The target is a STAS domain-containing protein from Oleispira, or possibly one domain of it: MSEGHQVECGERMTIEKVESLYSQLESALLEHGKIELIADRVQQCDTASLQLIVNLLKASKQQGHSVIWIKPSQAIINVAELLGLIEPLELTQHIVR

The starting binder is an antibody Fv: VH: EVQLLESGGGLVQPGGSLRLSCAASGFTFSDYPFSWVRQAPGKGLEWVSAIGPDGGDTYYADSVKGRFTISRDNSKNTLYLQMNSLRAEDTAVYYCAKHDSGSDYWGQGTLVTVSS VL: DIQMTQSPSSLSASVGDRVTITCRASQSGIFIQNWYQQKPGKAPKLLIYAVDYLASGVPSRFSGSGSGTDFTLTISSLQPEDFATYYCQQIYSPSGRTFGQGTKVEIK

Here is the predicted structure of the unmutated complex.
Amino acid sequence: MSEGHQVECGERMTIEKVESLYSQLESALLEHGKIELIADRVQQCDTASLQLIVNLLKASKQQGHSVIWIKPSQAIINVAELLGLIEPLELTQHIVR
Amino acid sequence: EVQLLESGGGLVQPGGSLRLSCAASGFTFSDYPFSWVRQAPGKGLEWVSAIGPDGGDTYYADSVKGRFTISRDNSKNTLYLQMNSLRAEDTAVYYCAKHDSGSDYWGQGTLVTVSS
Amino acid sequence: DIQMTQSPSSLSASVGDRVTITCRASQSGIFIQNWYQQKPGKAPKLLIYAVDYLASGVPSRFSGSGSGTDFTLTISSLQPEDFATYYCQQIYSPSGRTFGQGTKVEIK
Repeated sequence: MSEGHQVECGERMTIEKVESLYSQLESALLEHGKIELIADRVQQCDTASLQLIVNLLKASKQQGHSVIWIKPSQAIINVAELLGLIEPLELTQHIVR
Repeated sequence: EVQLLESGGGLVQPGGSLRLSCAASGFTFSDYPFSWVRQAPGKGLEWVSAIGPDGGDTYYADSVKGRFTISRDNSKNTLYLQMNSLRAEDTAVYYCAKHDSGSDYWGQGTLVTVSS
Repeated sequence: DIQMTQSPSSLSASVGDRVTITCRASQSGIFIQNWYQQKPGKAPKLLIYAVDYLASGVPSRFSGSGSGTDFTLTISSLQPEDFATYYCQQIYSPSGRTFGQGTKVEIK
């Protein structure tokens, strides 16, 4: 399923990058009904970036839009687990248990 | 069922050392991050340290950095806290906590008393 | 470091009352905000995480809200089992985790 608008997360989801990334996602969500977050190359992320994505996911649901992860990296998974954000980030399906 | 059991607490003099253990069962230990959280008698909660699932990522509160070391042995399903250079203000009940988004589990705690 | 100040420090309430506890961060920012419940002699229990997500097994009478520096835990109709101490927690980094000083909810 690759029909949605794809947004590249890059290698760093950190405070220096996160506001630009969030702005891209907000703009894309207004223009498109489905956003695919390409996150396979993310090597570093921080708390602020992940909380902003939580906020995006909430807003997208309120508007009837869809935001999904494509190949979220282990770096994202590890930080999300450490911070208790797996469920708010909708990463449960990407955790092998 | 998830079970966490802390041990290793006791009375120690200032400057002394203790090692706390948290024995885990009822889940795949290596899948989850853990924290130590402490509570001085009659006081509130204070986060102490956290460790990632494979033991490579460790984090400490400023109040314990350089004195405490968190570790885990995934083959024994056990979390550890090595406490060195203990001070009176380290006196507290120490809890281990398993973090699982929206479903944290905590042990019953072990008391550490630092007194001369 | 960011400090969390809870209000009130304690309150007395009756079963059925609406209870509101607030938590104020010393600085604005983007951080994770949680609420915990603790009964005497027991370990803390997670109630609310990431501002307004209800933890597993927690009754729907509990809710969280807030943004910026001000966060609120609400108990819509206090029950006998809700008499406890409540702590807010802010996480701004993996090593930057702070609890508020606690709010004790007592029977009137």

The site is mostly helical, with a hydrophobic patch at Leu82, Leu83 and Leu85 beside loop residue Gly84, and a second stretch from Thr47 to Lys58. Binder residues carry H: (heavy) or L: (light), target residues have no prefix, and numbering is sequential along each chain.

All structures and mutation effects are computed, not measured. Each variant is built on and compared with the baseline, the best design so far.

Which is predicted to bind more tightly, the baseline or the variant with H:S101T and L:S93Y?

Result: The baseline, by far. In CDR-H3, H:Ser101 hydrogen-bonds to the backbone of Gly84, Ile86 and Glu87, while L:Ser93 in CDR-L3 just grazes Thr47. The variant cannot be placed reliably on the target. Added bulk at either position may be responsible.

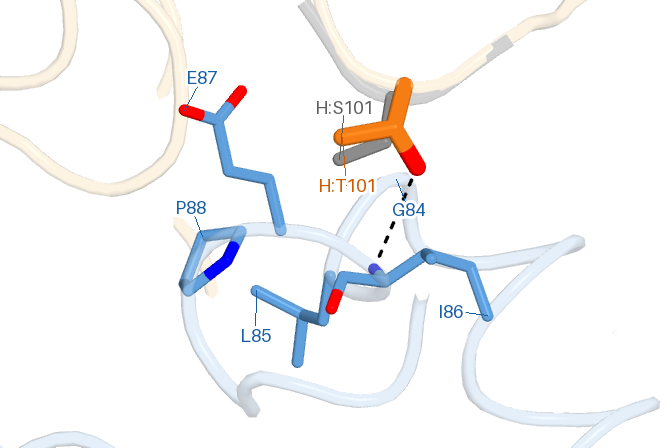
H:S101T near Gly84 to Pro88, with the old side chain gray, the new one orange and target residues blue. Dashes in these pictures mark polar contacts in a single prediction; a bond that most other predictions lack is treated as absent in the text.

Should L:Y49T with L:R97K count as a predicted gain of binding?

Result: No, it is a large predicted loss. Framework residue L:Tyr49 rests on Pro88, and L:Arg97 in CDR-L3 hydrogen-bonds to the Leu82 backbone. Shorter side chains might not reach these partners, but the variant has no dependable pose to show this.

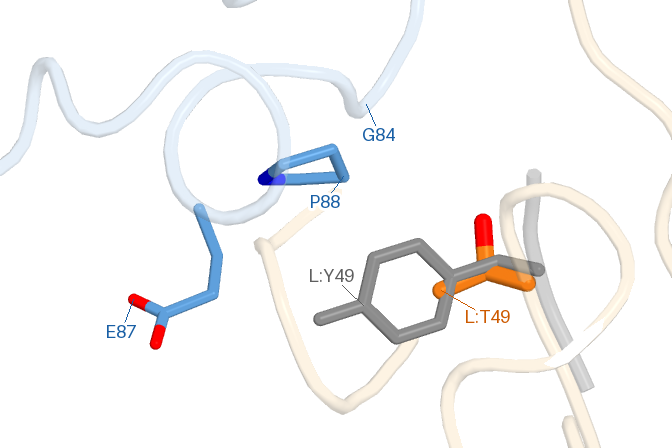
L:Y49T overlaid on the baseline pose, near Gly84, Glu87 and Pro88.

Would ordering H:D31L with L:Y49D be expected to give me a better binder?

Result: No, the prediction is much worse. H:Asp31 in CDR-H1 forms a salt bridge with the target's Arg97, which leucine cannot make. L:Asp49 would replace the ring on Pro88 with a negative charge near Glu87. Either could hurt, though no convincing complex emerges.

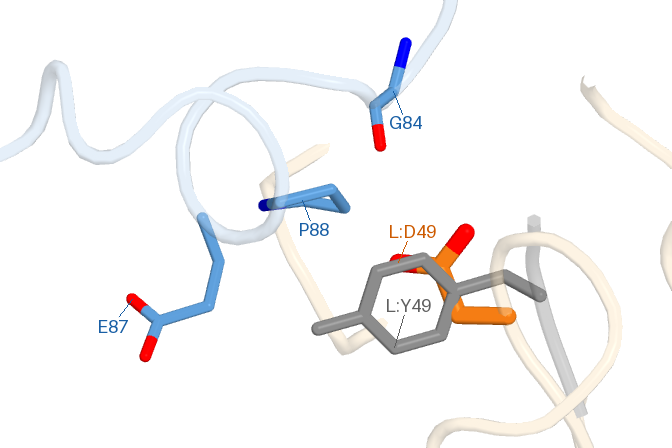
L:Y49D overlaid on the baseline pose, near Gly84, Glu87 and Pro88.

Compare H:S101F plus L:Y49D with the baseline: which has the tighter modelled binding?

Result: The baseline, by a wide margin. Phenylalanine lacks the hydroxyl of H:Ser101 and may crowd the target backbone, while aspartate again removes the ring against Pro88. The variant's placement is uncertain, and the effects cannot be separated.

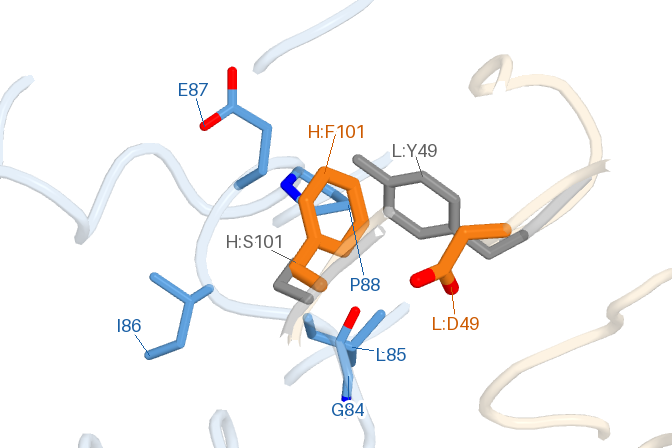
H:S101F and L:Y49D overlaid on the baseline pose, beside Gly84 to Pro88.

Is L:I32K predicted to be a gain-of-binding mutation?

Result: No, predicted binding falls sharply. L:Ile32 in CDR-L1 nestles against Thr47, Leu83 and Leu85. With lysine there is no reliable pose, plausibly because burying a charge among leucines is costly.

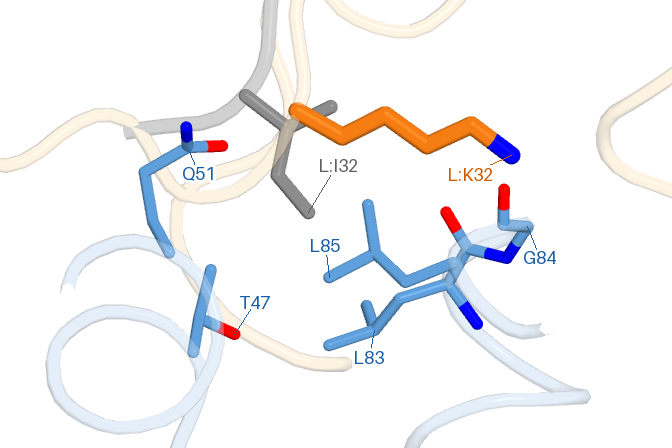
L:I32K overlaid on the baseline pose, near Thr47, Leu83 and Leu85.

If I ordered L:I30V, could I expect a better binder?

Result: Yes, a better one is predicted, and it becomes the baseline. In CDR-L1, valine touches Ala48, Gln51 and Leu52 just as isoleucine does, with one carbon fewer. These contacts do not explain the gain.

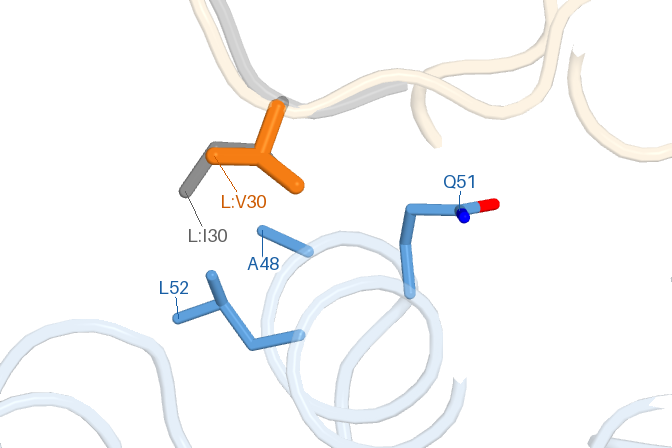
L:I30V beside Ala48, Gln51 and Leu52.

Between L:Y49M and the baseline, which is computed to bind more tightly?

Result: The baseline, by a long way. L:Tyr49 now hydrogen-bonds to Glu87 as well as touching Pro88, and methionine keeps only the latter contact. H:Ser101 also loses its bond to Gly84, and L:Tyr53 leaves Val54. A polar contact from L:49 may help seat the neighboring loops.

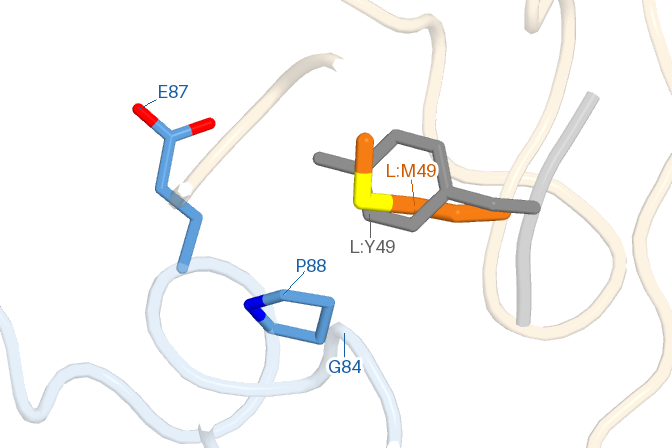
L:Y49M beside Gly84, Glu87 and Pro88.

Does L:V30I with L:Y49R qualify as a predicted gain of binding?

Result: Yes, predicted binding improves, and this becomes the baseline. The restored L:Ile30 keeps the same partners. L:Arg49 trades Glu87 and Pro88 for packing against Gly84 and a hydrogen bond to its backbone, which glycine's lack of a side chain probably leaves accessible. The L:Ala50 backbone gains a bond to Lys58, although H:Ser101 loses its bonds to Gly84 and Glu87, and L:Tyr53 leaves Val54. Only L:Y49R distinguishes this variant from the start, so arginine earns the credit for the advance over that design.

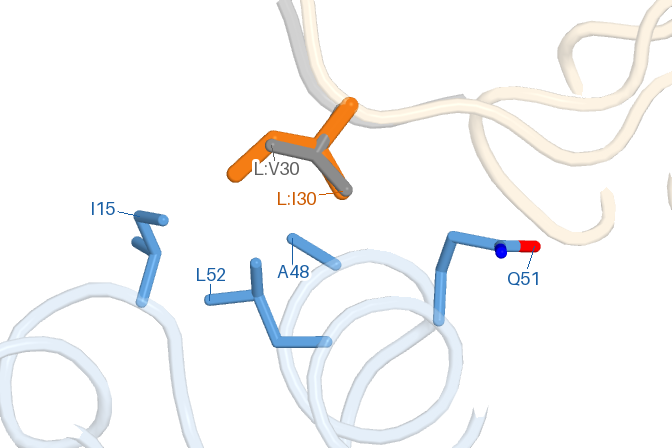
L:V30I beside Ile15, Ala48, Gln51 and Leu52.

Would H:D31N with L:R49Y give me a better predicted binder?

Result: No, a worse one. H:Asn31 still touches and hydrogen-bonds to the target's Arg97 but loses the salt bridge. L:Tyr49 returns from Gly84 to Glu87 and Pro88. H:Ser101 regains its Glu87 bond, while L:Ala50 loses its bond to Lys58. Either mutation could explain the decline.

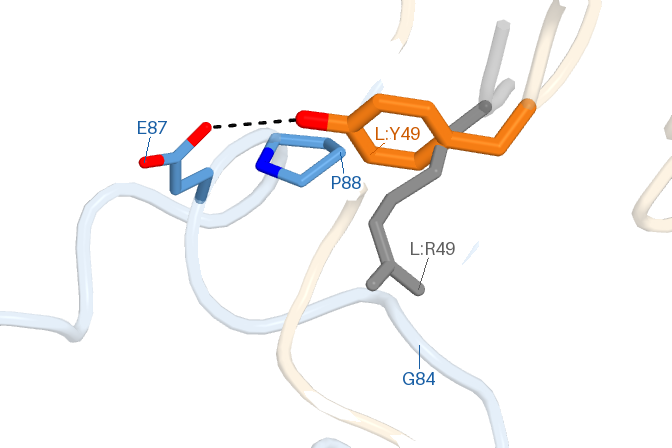
L:R49Y beside Gly84, Glu87 and Pro88.

Which is expected to hold the target more tightly, L:I32V or the baseline?

Result: The baseline. Valine keeps Leu85 but no longer reaches Thr47 or Leu83, and L:Tyr53 comes away from Lys58. Together with the lysine result, this suggests that L:32 needs both hydrophobicity and sufficient size.

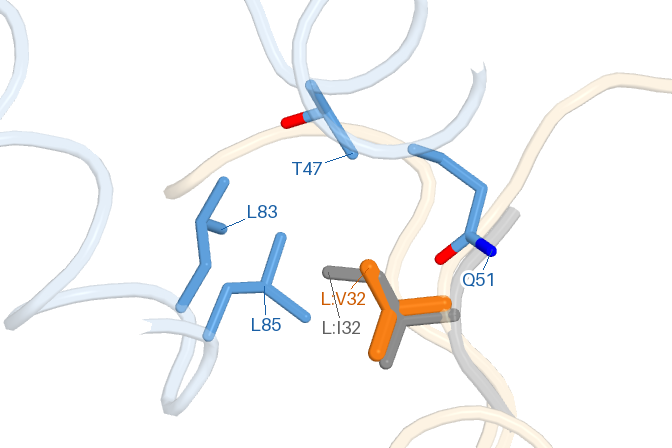
L:I32V among Thr47, Gln51, Leu83 and Leu85.

Should L:F31P with L:Y53F be considered a predicted gain of binding?

Result: No, modelled binding weakens. Either residue at L:31 only brushes Gln51. In CDR-L2, removing the hydroxyl of L:Tyr53 preserves contact with Pro88 but exchanges Lys58 for Val54. That exchange may be the cause, or proline may constrain CDR-L1 unfavorably.

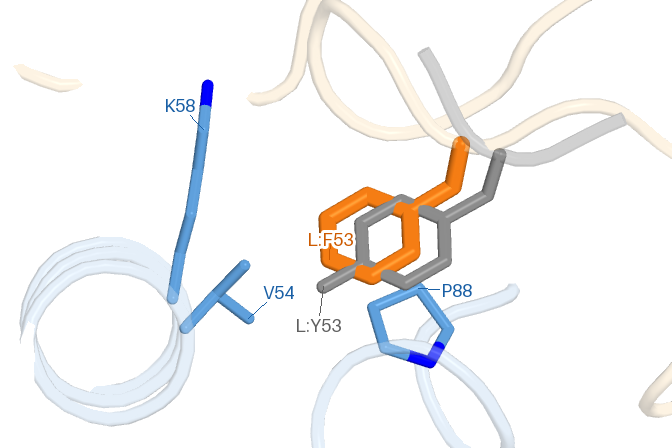
L:Y53F beside Val54, Lys58 and Pro88.

Could I expect a better binder by ordering H:D31S with L:R49Y?

Result: No, expect a worse one. H:Ser31 retains the backbone hydrogen bond to the target's Arg97, without the packing or salt bridge. L:Tyr49 again swaps Gly84 for Glu87 and Pro88, and H:Ser101 recovers its Glu87 bond. Because L:Arg49 goes too, the salt bridge's own worth remains unclear.

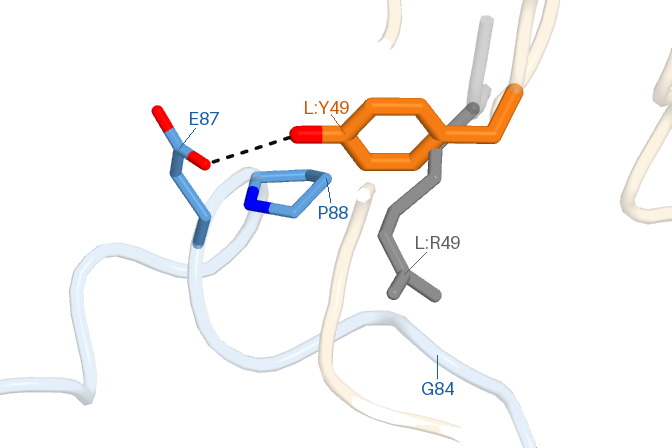
L:R49Y near Gly84, Glu87 and Pro88.

Set L:I30T plus L:Y92R against the baseline: which is predicted to bind more tightly?

Result: The baseline, by far. The packing of L:Ile30 on Ala48, Gln51 and Leu52 disappears, as does the faint contact of L:Tyr92 with Thr47. Neither replacement finds a consistent partner, and the binder moves. Lost hydrophobic packing or the added charge could be responsible.

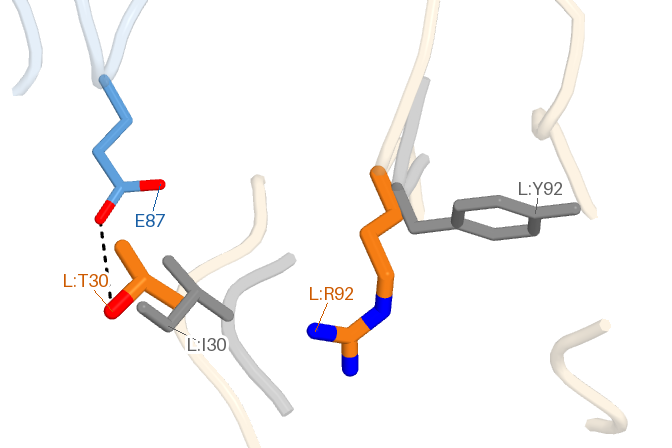
L:I30T and L:Y92R with Glu87, the baseline binder overlaid on the variant's pose.

Is H:P33T with L:R49Q computed to gain binding?

Result: No, the computed loss is large. H:Pro33 in CDR-H1 lies against Glu81 and Leu82, whereas threonine keeps only Leu82. L:Gln49 preserves the Gly84 hydrogen bond but shifts its packing to Pro88, so that bond alone is not enough here. Proline's shape or arginine's charge and reach may matter.

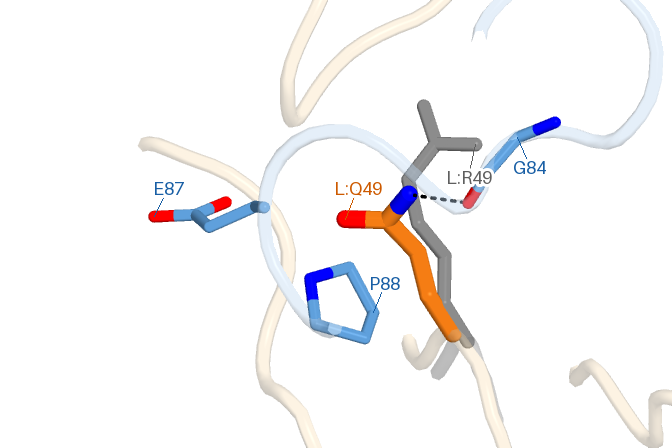
L:R49Q beside Gly84, Glu87 and Pro88.

Would ordering H:G102N get me a better predicted binder?

Result: No, a roughly equivalent one, and the baseline stays. Both residues merely skim Glu87 from CDR-H3, so the added side chain seems neither to help nor to obstruct.

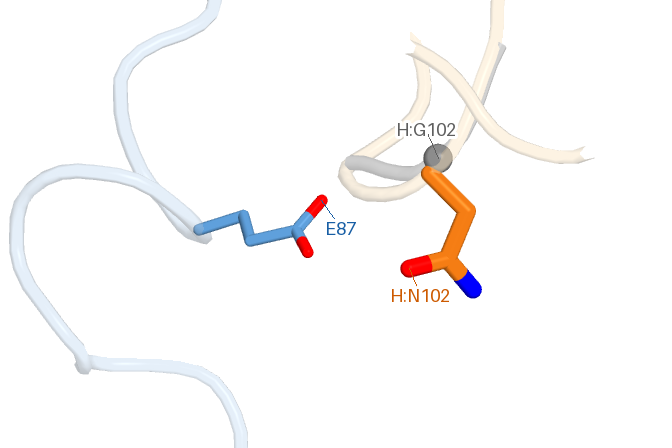
H:G102N beside Glu87.

Which has the stronger modelled binding, L:R97W or the baseline?

Result: The baseline. Tryptophan lies against Leu82 but gives up arginine's hydrogen bond to that residue's backbone. Aromatic packing appears not to compensate for the polar contact.

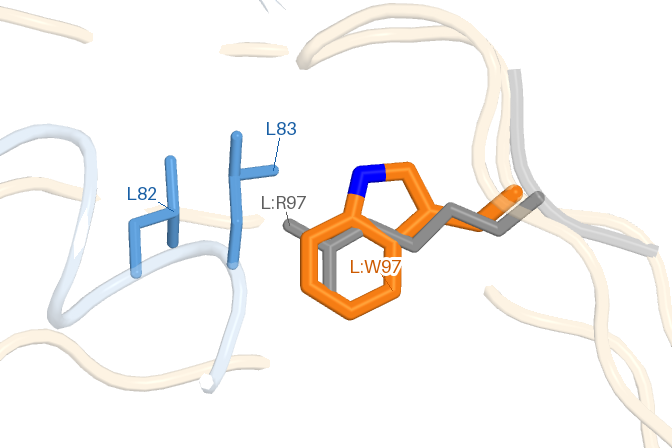
L:R97W beside Leu82 and Leu83.

Does L:P94D count as a predicted gain-of-binding mutation?

Result: No, predicted binding drops. L:Pro94 in CDR-L3 rests on Leu82, whereas aspartate hydrogen-bonds to Thr47. New contacts join H:Pro53 to Asn78, L:Ile32 to Gln51 and L:Ile91 to Leu83, yet covering Leu82 or keeping the loop rigid may be worth more.

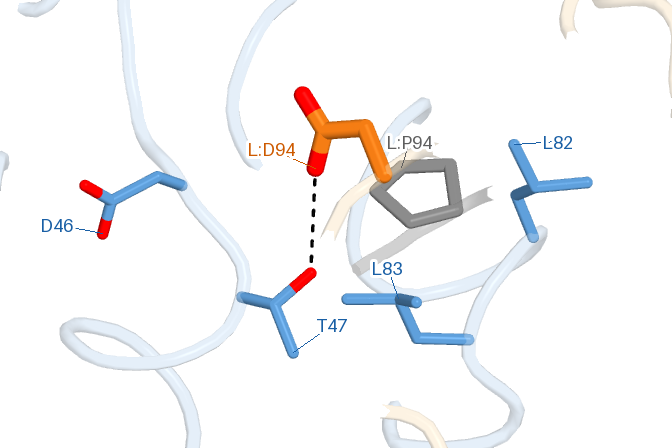
L:P94D near Asp46, Thr47, Leu82 and Leu83.

Should I expect a better binder if I order L:S93L?

Result: No, a much worse one is predicted. L:Ser93 hardly meets Thr47, yet leucine leaves the binder without a trustworthy pose. The contacts do not explain this, though limited room would also fit the earlier variant containing L:S93Y.

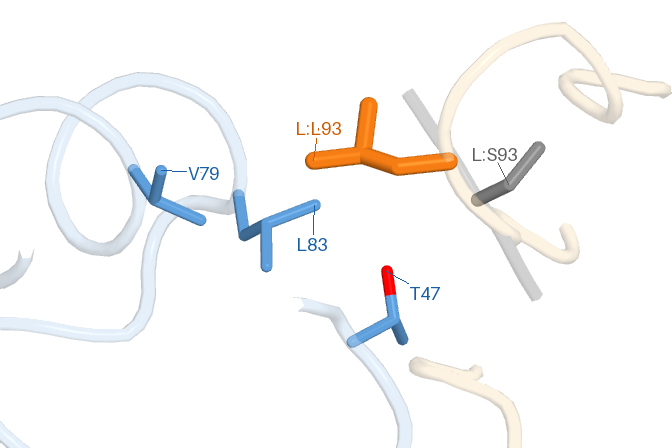
L:S93L near Thr47, Val79 and Leu83.

The best design overall carries L:Y49R as its only net mutation: VH: EVQLLESGGGLVQPGGSLRLSCAASGFTFSDYPFSWVRQAPGKGLEWVSAIGPDGGDTYYADSVKGRFTISRDNSKNTLYLQMNSLRAEDTAVYYCAKHDSGSDYWGQGTLVTVSS VL: DIQMTQSPSSLSASVGDRVTITCRASQSGIFIQNWYQQKPGKAPKLLIRAVDYLASGVPSRFSGSGSGTDFTLTISSLQPEDFATYYCQQIYSPSGRTFGQGTKVEIK

It is predicted to bind far better than the start, with moderate confidence in the modelled interface.

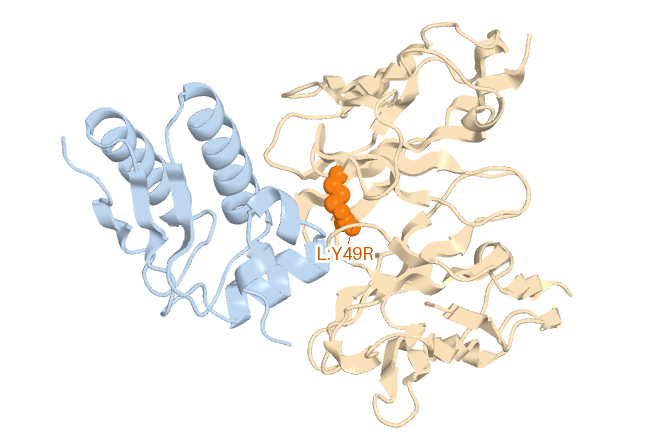
The final complex, with the target pale blue, the binder pale orange and the L:Y49R side chain as orange spheres.

What does this target want from a binder?

The predictions favor hydrophobic packing bordered by hydrogen bonds to the target backbone. Arginine suits L:49, facing Gly84, and L:97, facing Leu82. Isoleucine at L:32 covers Leu83 and Leu85, and proline at L:94 joins H:Pro33 and H:Tyr59 around Leu82. L:30 suits a branched hydrophobic residue, with valine preferred alongside L:Tyr49 but untested with L:Arg49. Salt bridges from H:Asp31 to the target's Arg97 and from L:Asp52 to Lys58 persist, as does L:Tyr53 on Lys58 and Pro88, although no variant isolates their value.

The predictions argue against lysine or valine at L:32, methionine at L:49, leucine at L:93, aspartate at L:94 and tryptophan at L:97. Larger residues at H:101 and short polar ones at L:49 also look unfavorable, but that evidence comes only from paired mutations.